A binder to this site on High mobility group protein D-like, from the melanogaster subgroup, faced a mixed chemical problem. The helical surface placed methionine, tryptophan and valine beside small polar residues and several glutamates, so a nanobody had to cover nonpolar patches without stranding polar groups away from water. All structures and outcomes here were computed, and remain plausible but untested predictions.

Target sequence: MPHCGPRPKKPVNEFLMWINSAGRNYIRAMHPGISPQEVLMKGSEMWGAMVDEEKVVWQEAARTAMADYKKKLEKWNTHKEQSEKTTQTDETVDRSA

Starting nanobody: QVQLVESGGGLVQTGDSLRLSCAASGRTFSINFMGWFRQAPGKERELVAAIILIVDGTYYADFAKGRFTISRDNAKNMLYLRMSSLKPEDTAVYYCAATGLGSNLVRAESWAYWGQGTQVTVSS

Computed backbone of the complex, before any changes:
């Protein structure tokens, strides 16, 4: 394992959030037997046709998830750099002493 | 068939906090979205906050950001709304709502299941 823990994972965008939470189920209900590729194509068409009011819940959920990811990533980067400096400093001091 | 029962409303002072609870029962496996609406006298119901259950996504109306927190206990089929820094303009009947297939989730018409509502009154 990395000594600073795992790198945070980037969250999905608003389209992927919508299709995973609502769109896929709706499309499969309207088109029984549809292939996964066709679901994505139909989903893209539906999403593109939706007005902003219809998208806002997913847009805001995705924005919030991205903001949280960026905070976690910054903390992870800082911890990784401090761990690397501490290890190098301790080794240098021990050898010099 | 999903039943929703709200609790936790009451009379509070400006600046107080209050937690609303919503117990869900019935065929909850078909529910993909849960949320809170509020309705002040003479106004339409407005979405306060929502959870997109399968992705754990959250939405807050502008007036709720920074003051309200929506959360869920999956094991207990409970939905919560913690409200802080309450203002007189938050006075309303608060409704728990749920739906399986919905578009335009900011609109009350898109939600299939509703609780009876719980009154929140915030005095000056």

Numbering ran sequentially along each chain, not by an antibody scheme. Every mutation was in the binder, and the contact partners named belong to the target. Each variant was built from, and compared with, the best design so far, called the incumbent.

## Variant 1: N32S/F33Y/N104S

The mutations were N32→S/F33→Y/N104→S. In CDR1, N32 had grazed target S21 and N25, while F33 packed against S21, A22 and W58. In CDR3, N104 lay against target E53 and E54. Predicted affinity fell sharply relative to the starting design. No reliable pose emerged, so any cost of the added hydroxyl at 33 could not be separated from that of the shortened side chains.

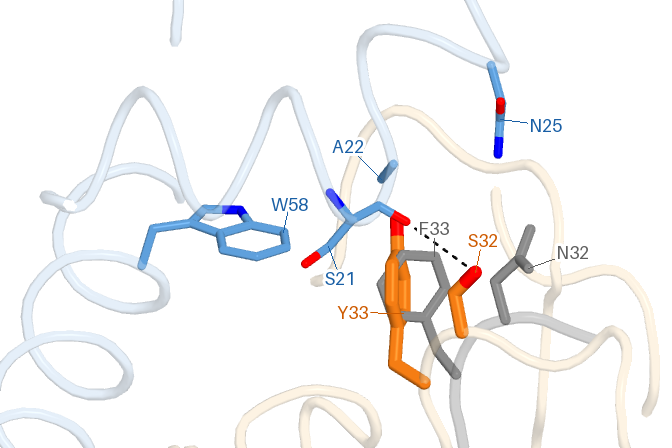
F33→Y and N32→S near target S21, A22, N25 and W58, with old side chains gray, new ones orange and target residues blue. Here and below, any dashes link polar atoms that lie close in one sampled model; some don't hold up in repeat predictions, and the text doesn't count them.

## Variant 2: N32S/L101G

N32→S/L101→G shortened residues at the margin: N32 had brushed target S21 and N25, and L101 of CDR3 had brushed N25 and Y26. The pair strengthened predicted binding and became the incumbent. S32 still grazed target S21, G101 made no persistent contact, and binder I52 gained packing against M17. Trimming poorly engaged side chains may have let the binder settle better. N32→S was evidently tolerable in this company, which turned suspicion in variant 1 toward its partners.

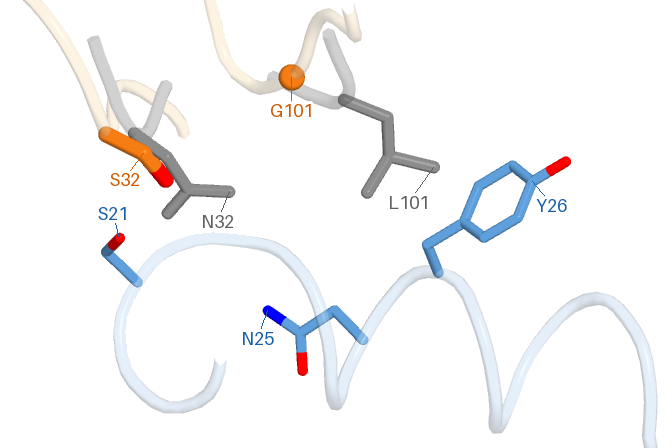
N32→S and L101→G beside target S21, N25 and Y26.

## Variant 3: I52Q/I54Y/G57F

I52→Q/I54→Y/G57→F altered CDR2, where I52 had packed against target M17, V57 and W58, I54 against S21, and G57 had just reached A61. In the model, these mutations probably lowered affinity greatly. No dependable pose was found. An amide on a nonpolar patch and crowding by the new rings were both plausible causes.

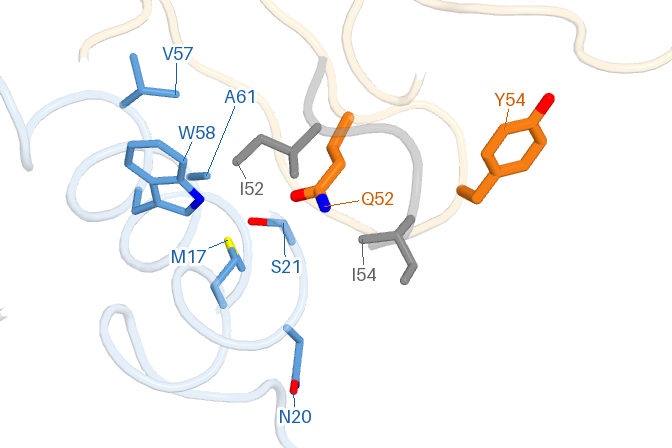
I54→Y and I52→Q laid onto the earlier pose, near target M17, N20, S21, V57, W58 and A61.

## Variant 4: S32W/V106D

In S32→W/V106→D, the serine had skimmed target S21 and the valine had rested against E53. When these were introduced, the predicted complex was much weaker, and no convincing pose remained. Aspartate may have been repelled by target E53, or tryptophan may have been too large for position 32.

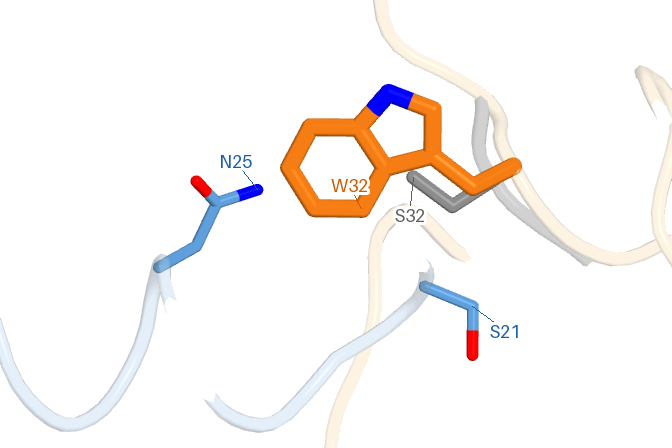
S32→W laid onto the earlier pose, beside target S21 and N25.

## Variant 5: F33R/T58S

F33→R/T58→S replaced a ring that packed against target S21 and W58, and a threonine lightly touching E60, A61 and T64. The variant looked like a far worse binder in the model, which could not place it with confidence. A long cation against target W58 and its neighbours seemed more disruptive than a lost methyl group, although neither mutation was tested alone.

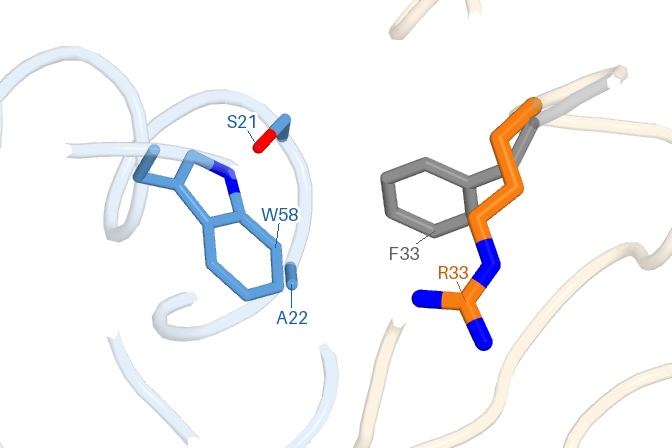
F33→R laid onto the earlier pose, near target S21, A22 and W58.

## Variant 6: F33D/I54T

F33→D/I54→T exchanged hydrophobic residues for polar ones. F33 had lain against target S21 and W58, and I54 against S21. The binder was expected to bind more tightly, and this variant became the incumbent.

D33 hydrogen-bonded to target S21, while T54 had no lasting contact. CDR2 shifted: binder I52 traded target V57 for A61, V55 gained A65, and T58 formed a backbone-to-backbone hydrogen bond with A61. Binder K65 lost its salt bridge to target E60, along with its proximity to the like-charged R63. Smaller polar groups probably suited the surroundings of target S21, though the credit was shared.

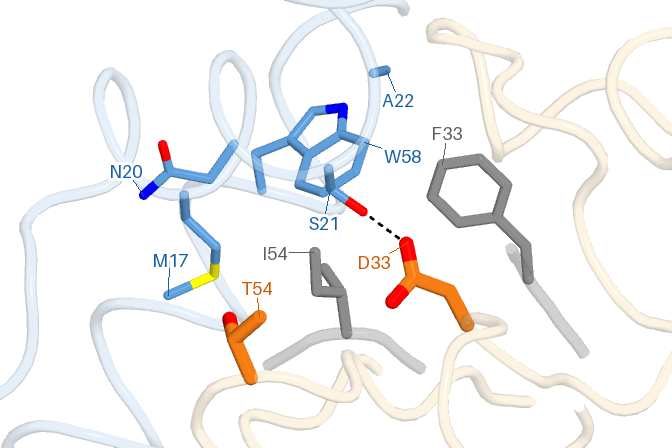
F33→D and I54→T near target M17, N20, S21, A22 and W58.

## Variant 7: I52M/Y59E

I52→M/Y59→E changed an isoleucine packed against target W58 and A61, and a tyrosine covering V56, V57 and E60. Predicted affinity dropped steeply. The binder adopted a different pose, with M52 against target K10 and M66, and E59 making a salt bridge to R7, a hydrogen bond to Y69 and contact with L73. The move suggested that the original fit had been spoiled, perhaps by replacing a ring with an acid beside target E60.

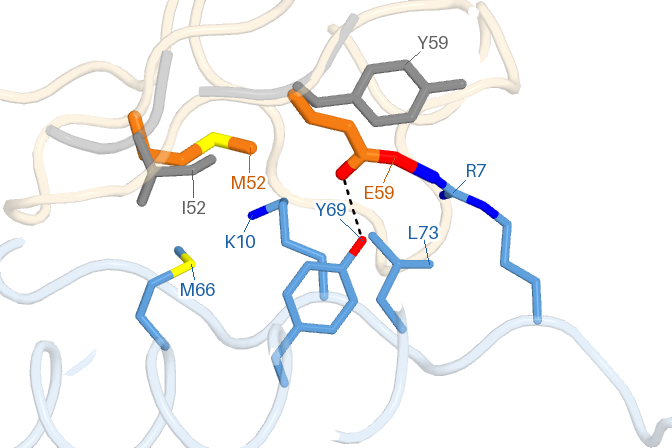
Y59→E and I52→M, with the old binder laid onto the new pose, near target R7, K10, M66, Y69 and L73.

## Variant 8: D33F/T58I/S103L

D33→F/T58→I/S103→L replaced hydrogen-bonding residues. D33 had bonded to target S21, T58 to A61 and T64, and S103 to W18 and, through its backbone, W58. The combination weakened predicted binding. F33 packed against target S21 and W58, L103 against Y26, and I58 only grazed E60, A61 and T64. The binder's K65 salt bridge returned, but CDR2 lost packing against target A61 and A65. The new nonpolar contacts apparently did not repay the lost hydrogen bonds.

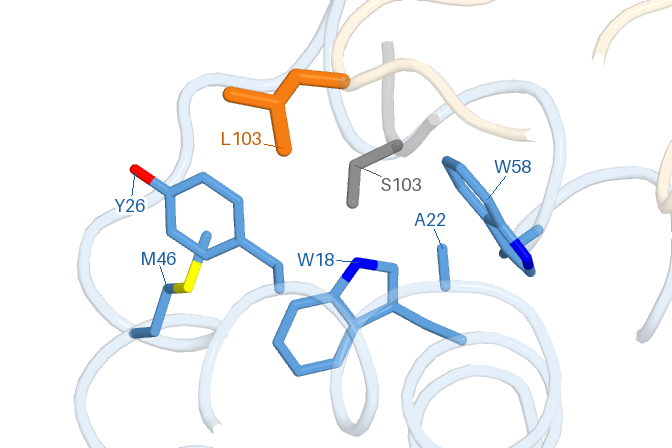
S103→L among target W18, A22, Y26, M46 and W58.

## Variant 9: F29S/G57A/V106L

In F29→S/G57→A/V106→L, F29 had no regular target contact, G57 skimmed target A61, T64 and A65, and V106 lay against E53. By the model's account, these mutations probably boosted affinity, and the variant became the incumbent.

A57 packed against target M17 and A61, L106 reached V56 and V57, and S29 stayed out of contact. Binder S32 now pressed against target S21, and the G100 backbone bonded to N25. The D33 hydrogen bond was lost, as was packing of binder I52 and V55 against target A61 and A65. Modest aliphatic extensions onto nonpolar surface were the likeliest explanation.

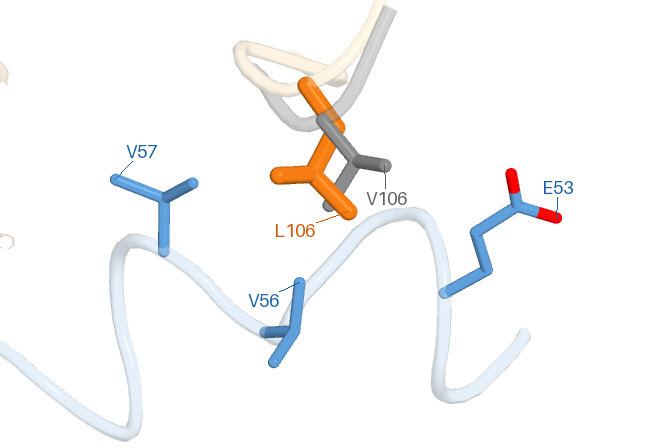
V106→L beside target E53, V56 and V57.

## Variant 10: T58E/G100R

T58→E/G100→R placed charges where threonine had grazed target A61 and the glycine backbone had bonded to N25. With both introduced, the modelled complex was weaker. E58 only skirted target E60, A61 and T64, and R100 had no stable contact. Binder D33 regained its bond to target S21, while S32 lost its packing there. Neither charge found a partner, and arginine may have displaced the backbone from target N25.

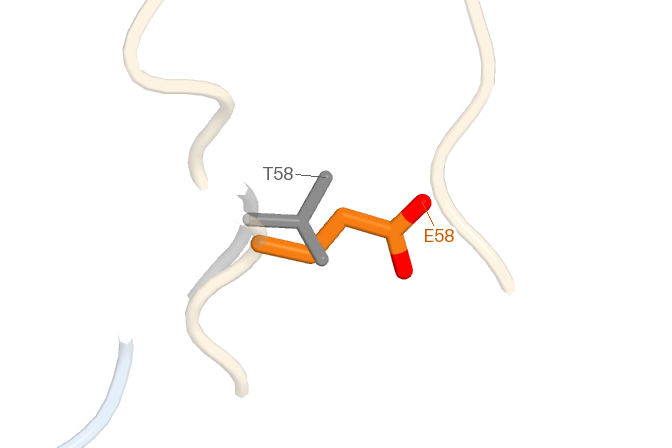
T58→E, with no target residue close enough to be drawn.

## Variant 11: Y59V/L105Y

Y59→V/L105→Y changed residues flanking target V57, with Y59 also covering E60 and L105 also covering W58. The variant looked like a much poorer binder in the prediction, and had no trustworthy pose. Valine may have covered too little, while tyrosine may have overfilled the space against target W58.

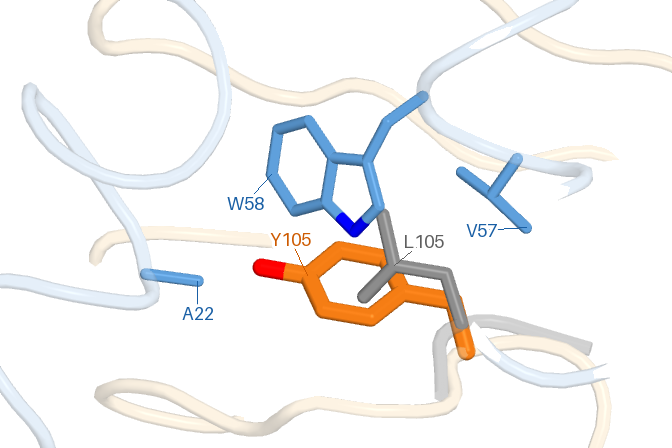
L105→Y near target A22, V57 and W58.

## Variant 12: G102S/L106A

G102→S/L106→A altered a glycine just touching target A22 and W58, and the leucine packed against V56 and V57. The binder was expected to bind less tightly. S102 kept the same faint contacts, and binder T54 gained packing against target S21, but A106 scarcely reached the valines. That lost coverage was the most evident cost.

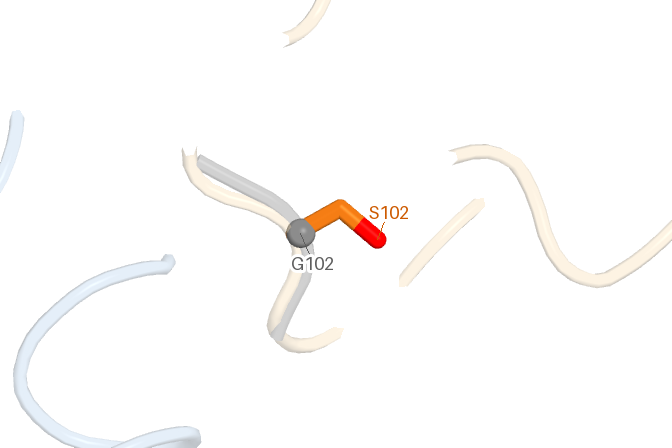
G102→S, with no target residue near enough to be shown.

## Variant 13: G100L/N104Y

Before G100→L/N104→Y, the G100 backbone had bonded to target N25 and N104 had rested against E54. Computed affinity fell a long way. Y104 hydrogen-bonded to target E53 and packed against E53 and E54, but L100 made no sustained contact. Packing against target S21 passed from binder S32 to T54. As with arginine, bulk at 100 coincided with loss of the N25 bond, although the contacts did not explain so large a drop.

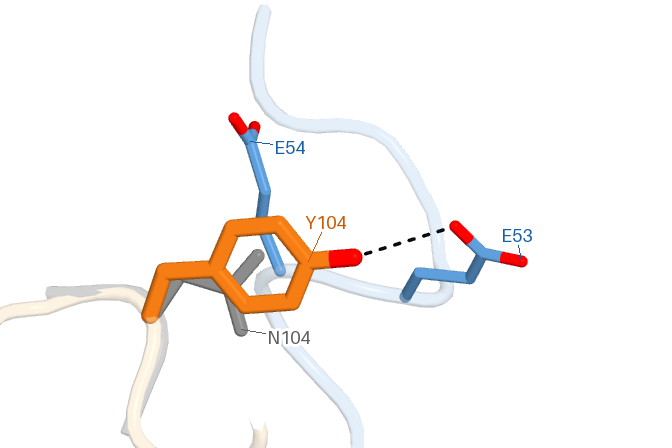
N104→Y beside target E53 and E54.

## Variant 14: I52L/Y59D

I52→L/Y59→D replaced the isoleucine against target M17 and W58 and the tyrosine against V57 and E60. The pair greatly weakened predicted binding and left no credible pose. An acid near target E60 was again suspect, but the altered branching at 52 could also have mattered.

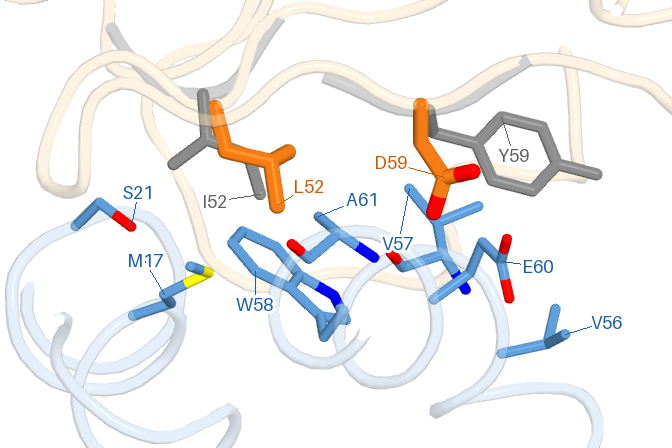
I52→L and Y59→D laid onto the earlier pose, near target M17, V56, V57, W58 and E60.

## Variant 15: S32N/I52L

S32→N/I52→L changed the serine packed against target S21 and the isoleucine spanning M17 and W58. According to the model, this probably lowered affinity severely. N32 hydrogen-bonded to the backbone of target S21, and L52 packed against V57 and W58 but no longer M17. With Y59 intact this time, the result hinted that isoleucine's shape mattered, though N32 shared the suspicion.

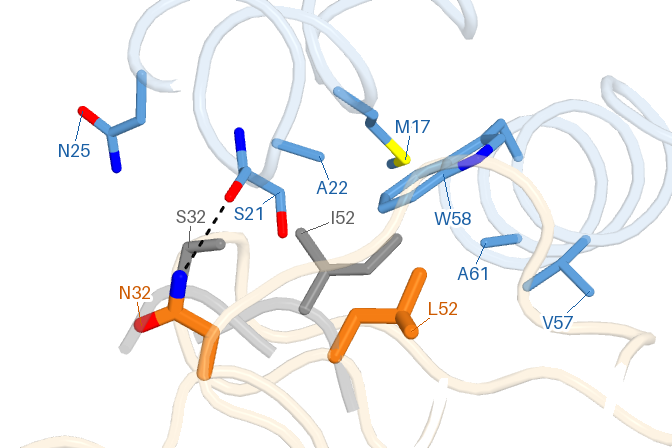
I52→L and S32→N near target M17, S21, N25, V57 and W58.

## Variant 16: G100S/G101K

G100→S/G101→K gave side chains to a glycine whose backbone bonded to target N25 and another that brushed A22, N25 and Y26. The predicted complex was about as tight as before, and the incumbent was retained. S100 preserved the backbone bond, and K101 lay against target N25 and Y26. Position 100 thus seemed to accept a small side chain, while the added packing at 101 brought no evident net gain.

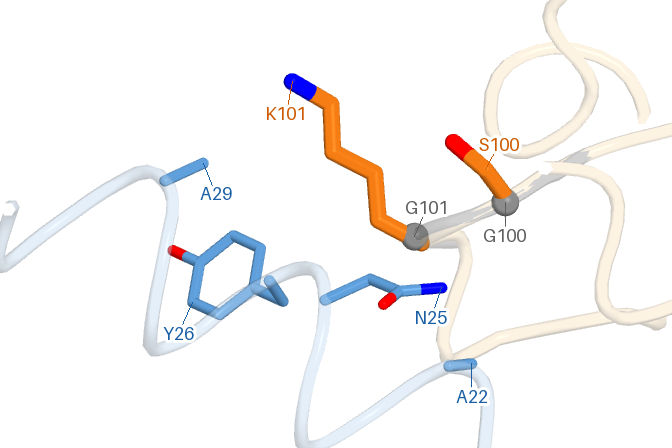
G101→K and G100→S near target A22, N25, Y26 and A29.

## Variant 17: S32N/D33F/T54I

S32→N/D33→F/T54→I restored starting residues. S32 had packed against target S21, D33 had grazed A22 and W58, and T54 had grazed N20 and S21. The variant looked like a worse binder in the model. F33 packed against target W58 and I54 against S21, while N32 only brushed S21 and N25. Binder G100 and S103 lost their hydrogen bonds, suggesting that bulk in this region unseated CDR3.

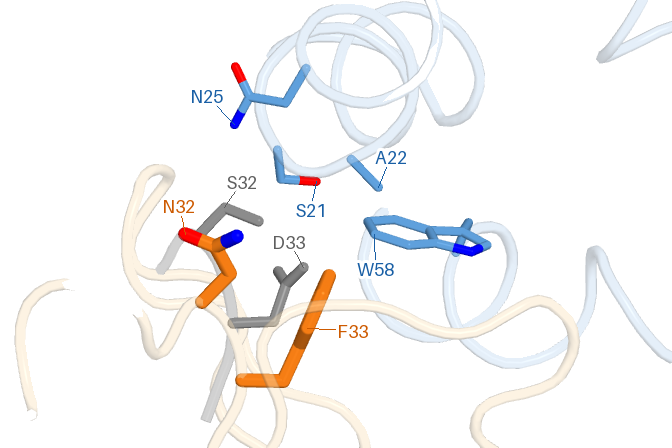
D33→F and S32→N near target S21, A22, N25 and W58.

## Variant 18: T54I/G101L

T54→I/G101→L enlarged lightly engaged residues, T54 beside target N20 and S21, and G101 beside A22, N25 and Y26. The binder was expected to hold on less tightly. I54 packed against target N20, L101 merely skimmed A22 and Y26, and binder S103 gained contact with M50. The G100 bond to target N25 disappeared, which may have outweighed the extra packing.

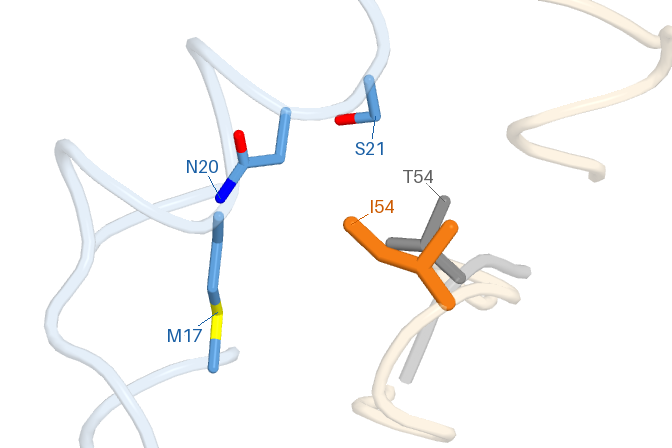
T54→I near target M17, N20 and S21.

## Variant 19: Y59S/G101P

Y59→S/G101→P removed the ring covering target V57 and E60, and stiffened the glycine that skirted A22, N25 and Y26. Predicted affinity fell heavily. S59 still contacted target V57 and E60, plus A61, while P101 only grazed Y26 and binder G100 lost its bond to N25. Serine presumably buried less surface, and proline may have distorted the neighbouring backbone.

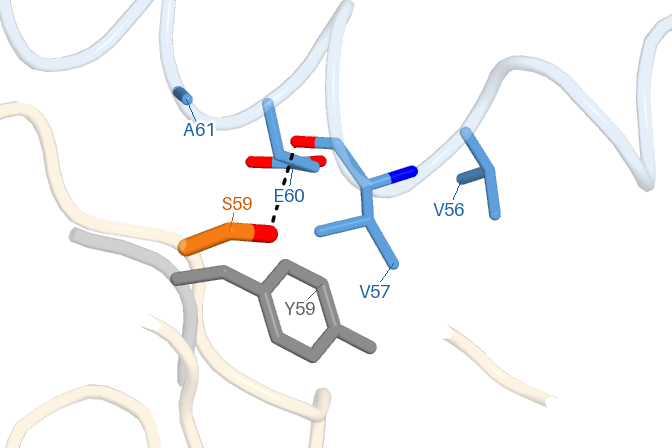
Y59→S beside target V56, V57, E60 and A61.

## The resulting design

The overall best was variant 9, carrying F29→S/N32→S/F33→D/I54→T/G57→A/L101→G/V106→L. It was predicted to bind far better than the starting nanobody, with a confidently modelled interface.

Final sequence: QVQLVESGGGLVQTGDSLRLSCAASGRTSSISDMGWFRQAPGKERELVAAIILTVDATYYADFAKGRFTISRDNAKNMLYLRMSSLKPEDTAVYYCAATGGGSNLLRAESWAYWGQGTQVTVSS

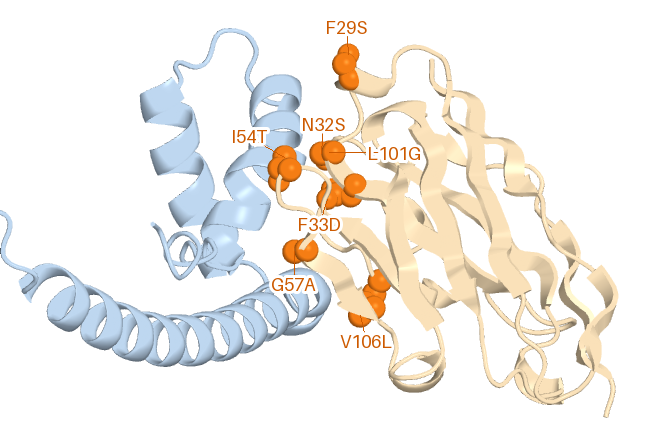
The whole final complex, with the target pale blue, the binder pale orange and side chains that differ from the start as orange spheres.

## What this target wants

The predictions favored closely fitted nonpolar side chains over target M17, V56, V57, W58 and A61. Binder I52, V55, A57, L105 and L106 supplied these, with Y59 covering target V57 and E60. Every variant that replaced I52 or Y59 fared far worse, although mutations always came in groups and individual contributions remained inferences.

Around target S21 and N25, the predictions favored small residues: S32, D33 and T54, with glycine or serine at 100. These seemed to leave room for hydrogen bonds from the binder's backbone at 100 to target N25, and from S103 to W18 and W58. Position 101 accepted glycine or lysine. At the acidic edge, binder N104 rested against target E54, and framework K65 formed a salt bridge with E60, though an earlier incumbent had improved while losing it.

The predictions argued against acids at binder positions 59 and 106, large side chains at 32, 33, 54, 57 and 100, and leucine or proline at 101. New contacts often accompanied weaker predicted binding, so the favored additions were modest ones that preserved the fit of the neighbouring loops.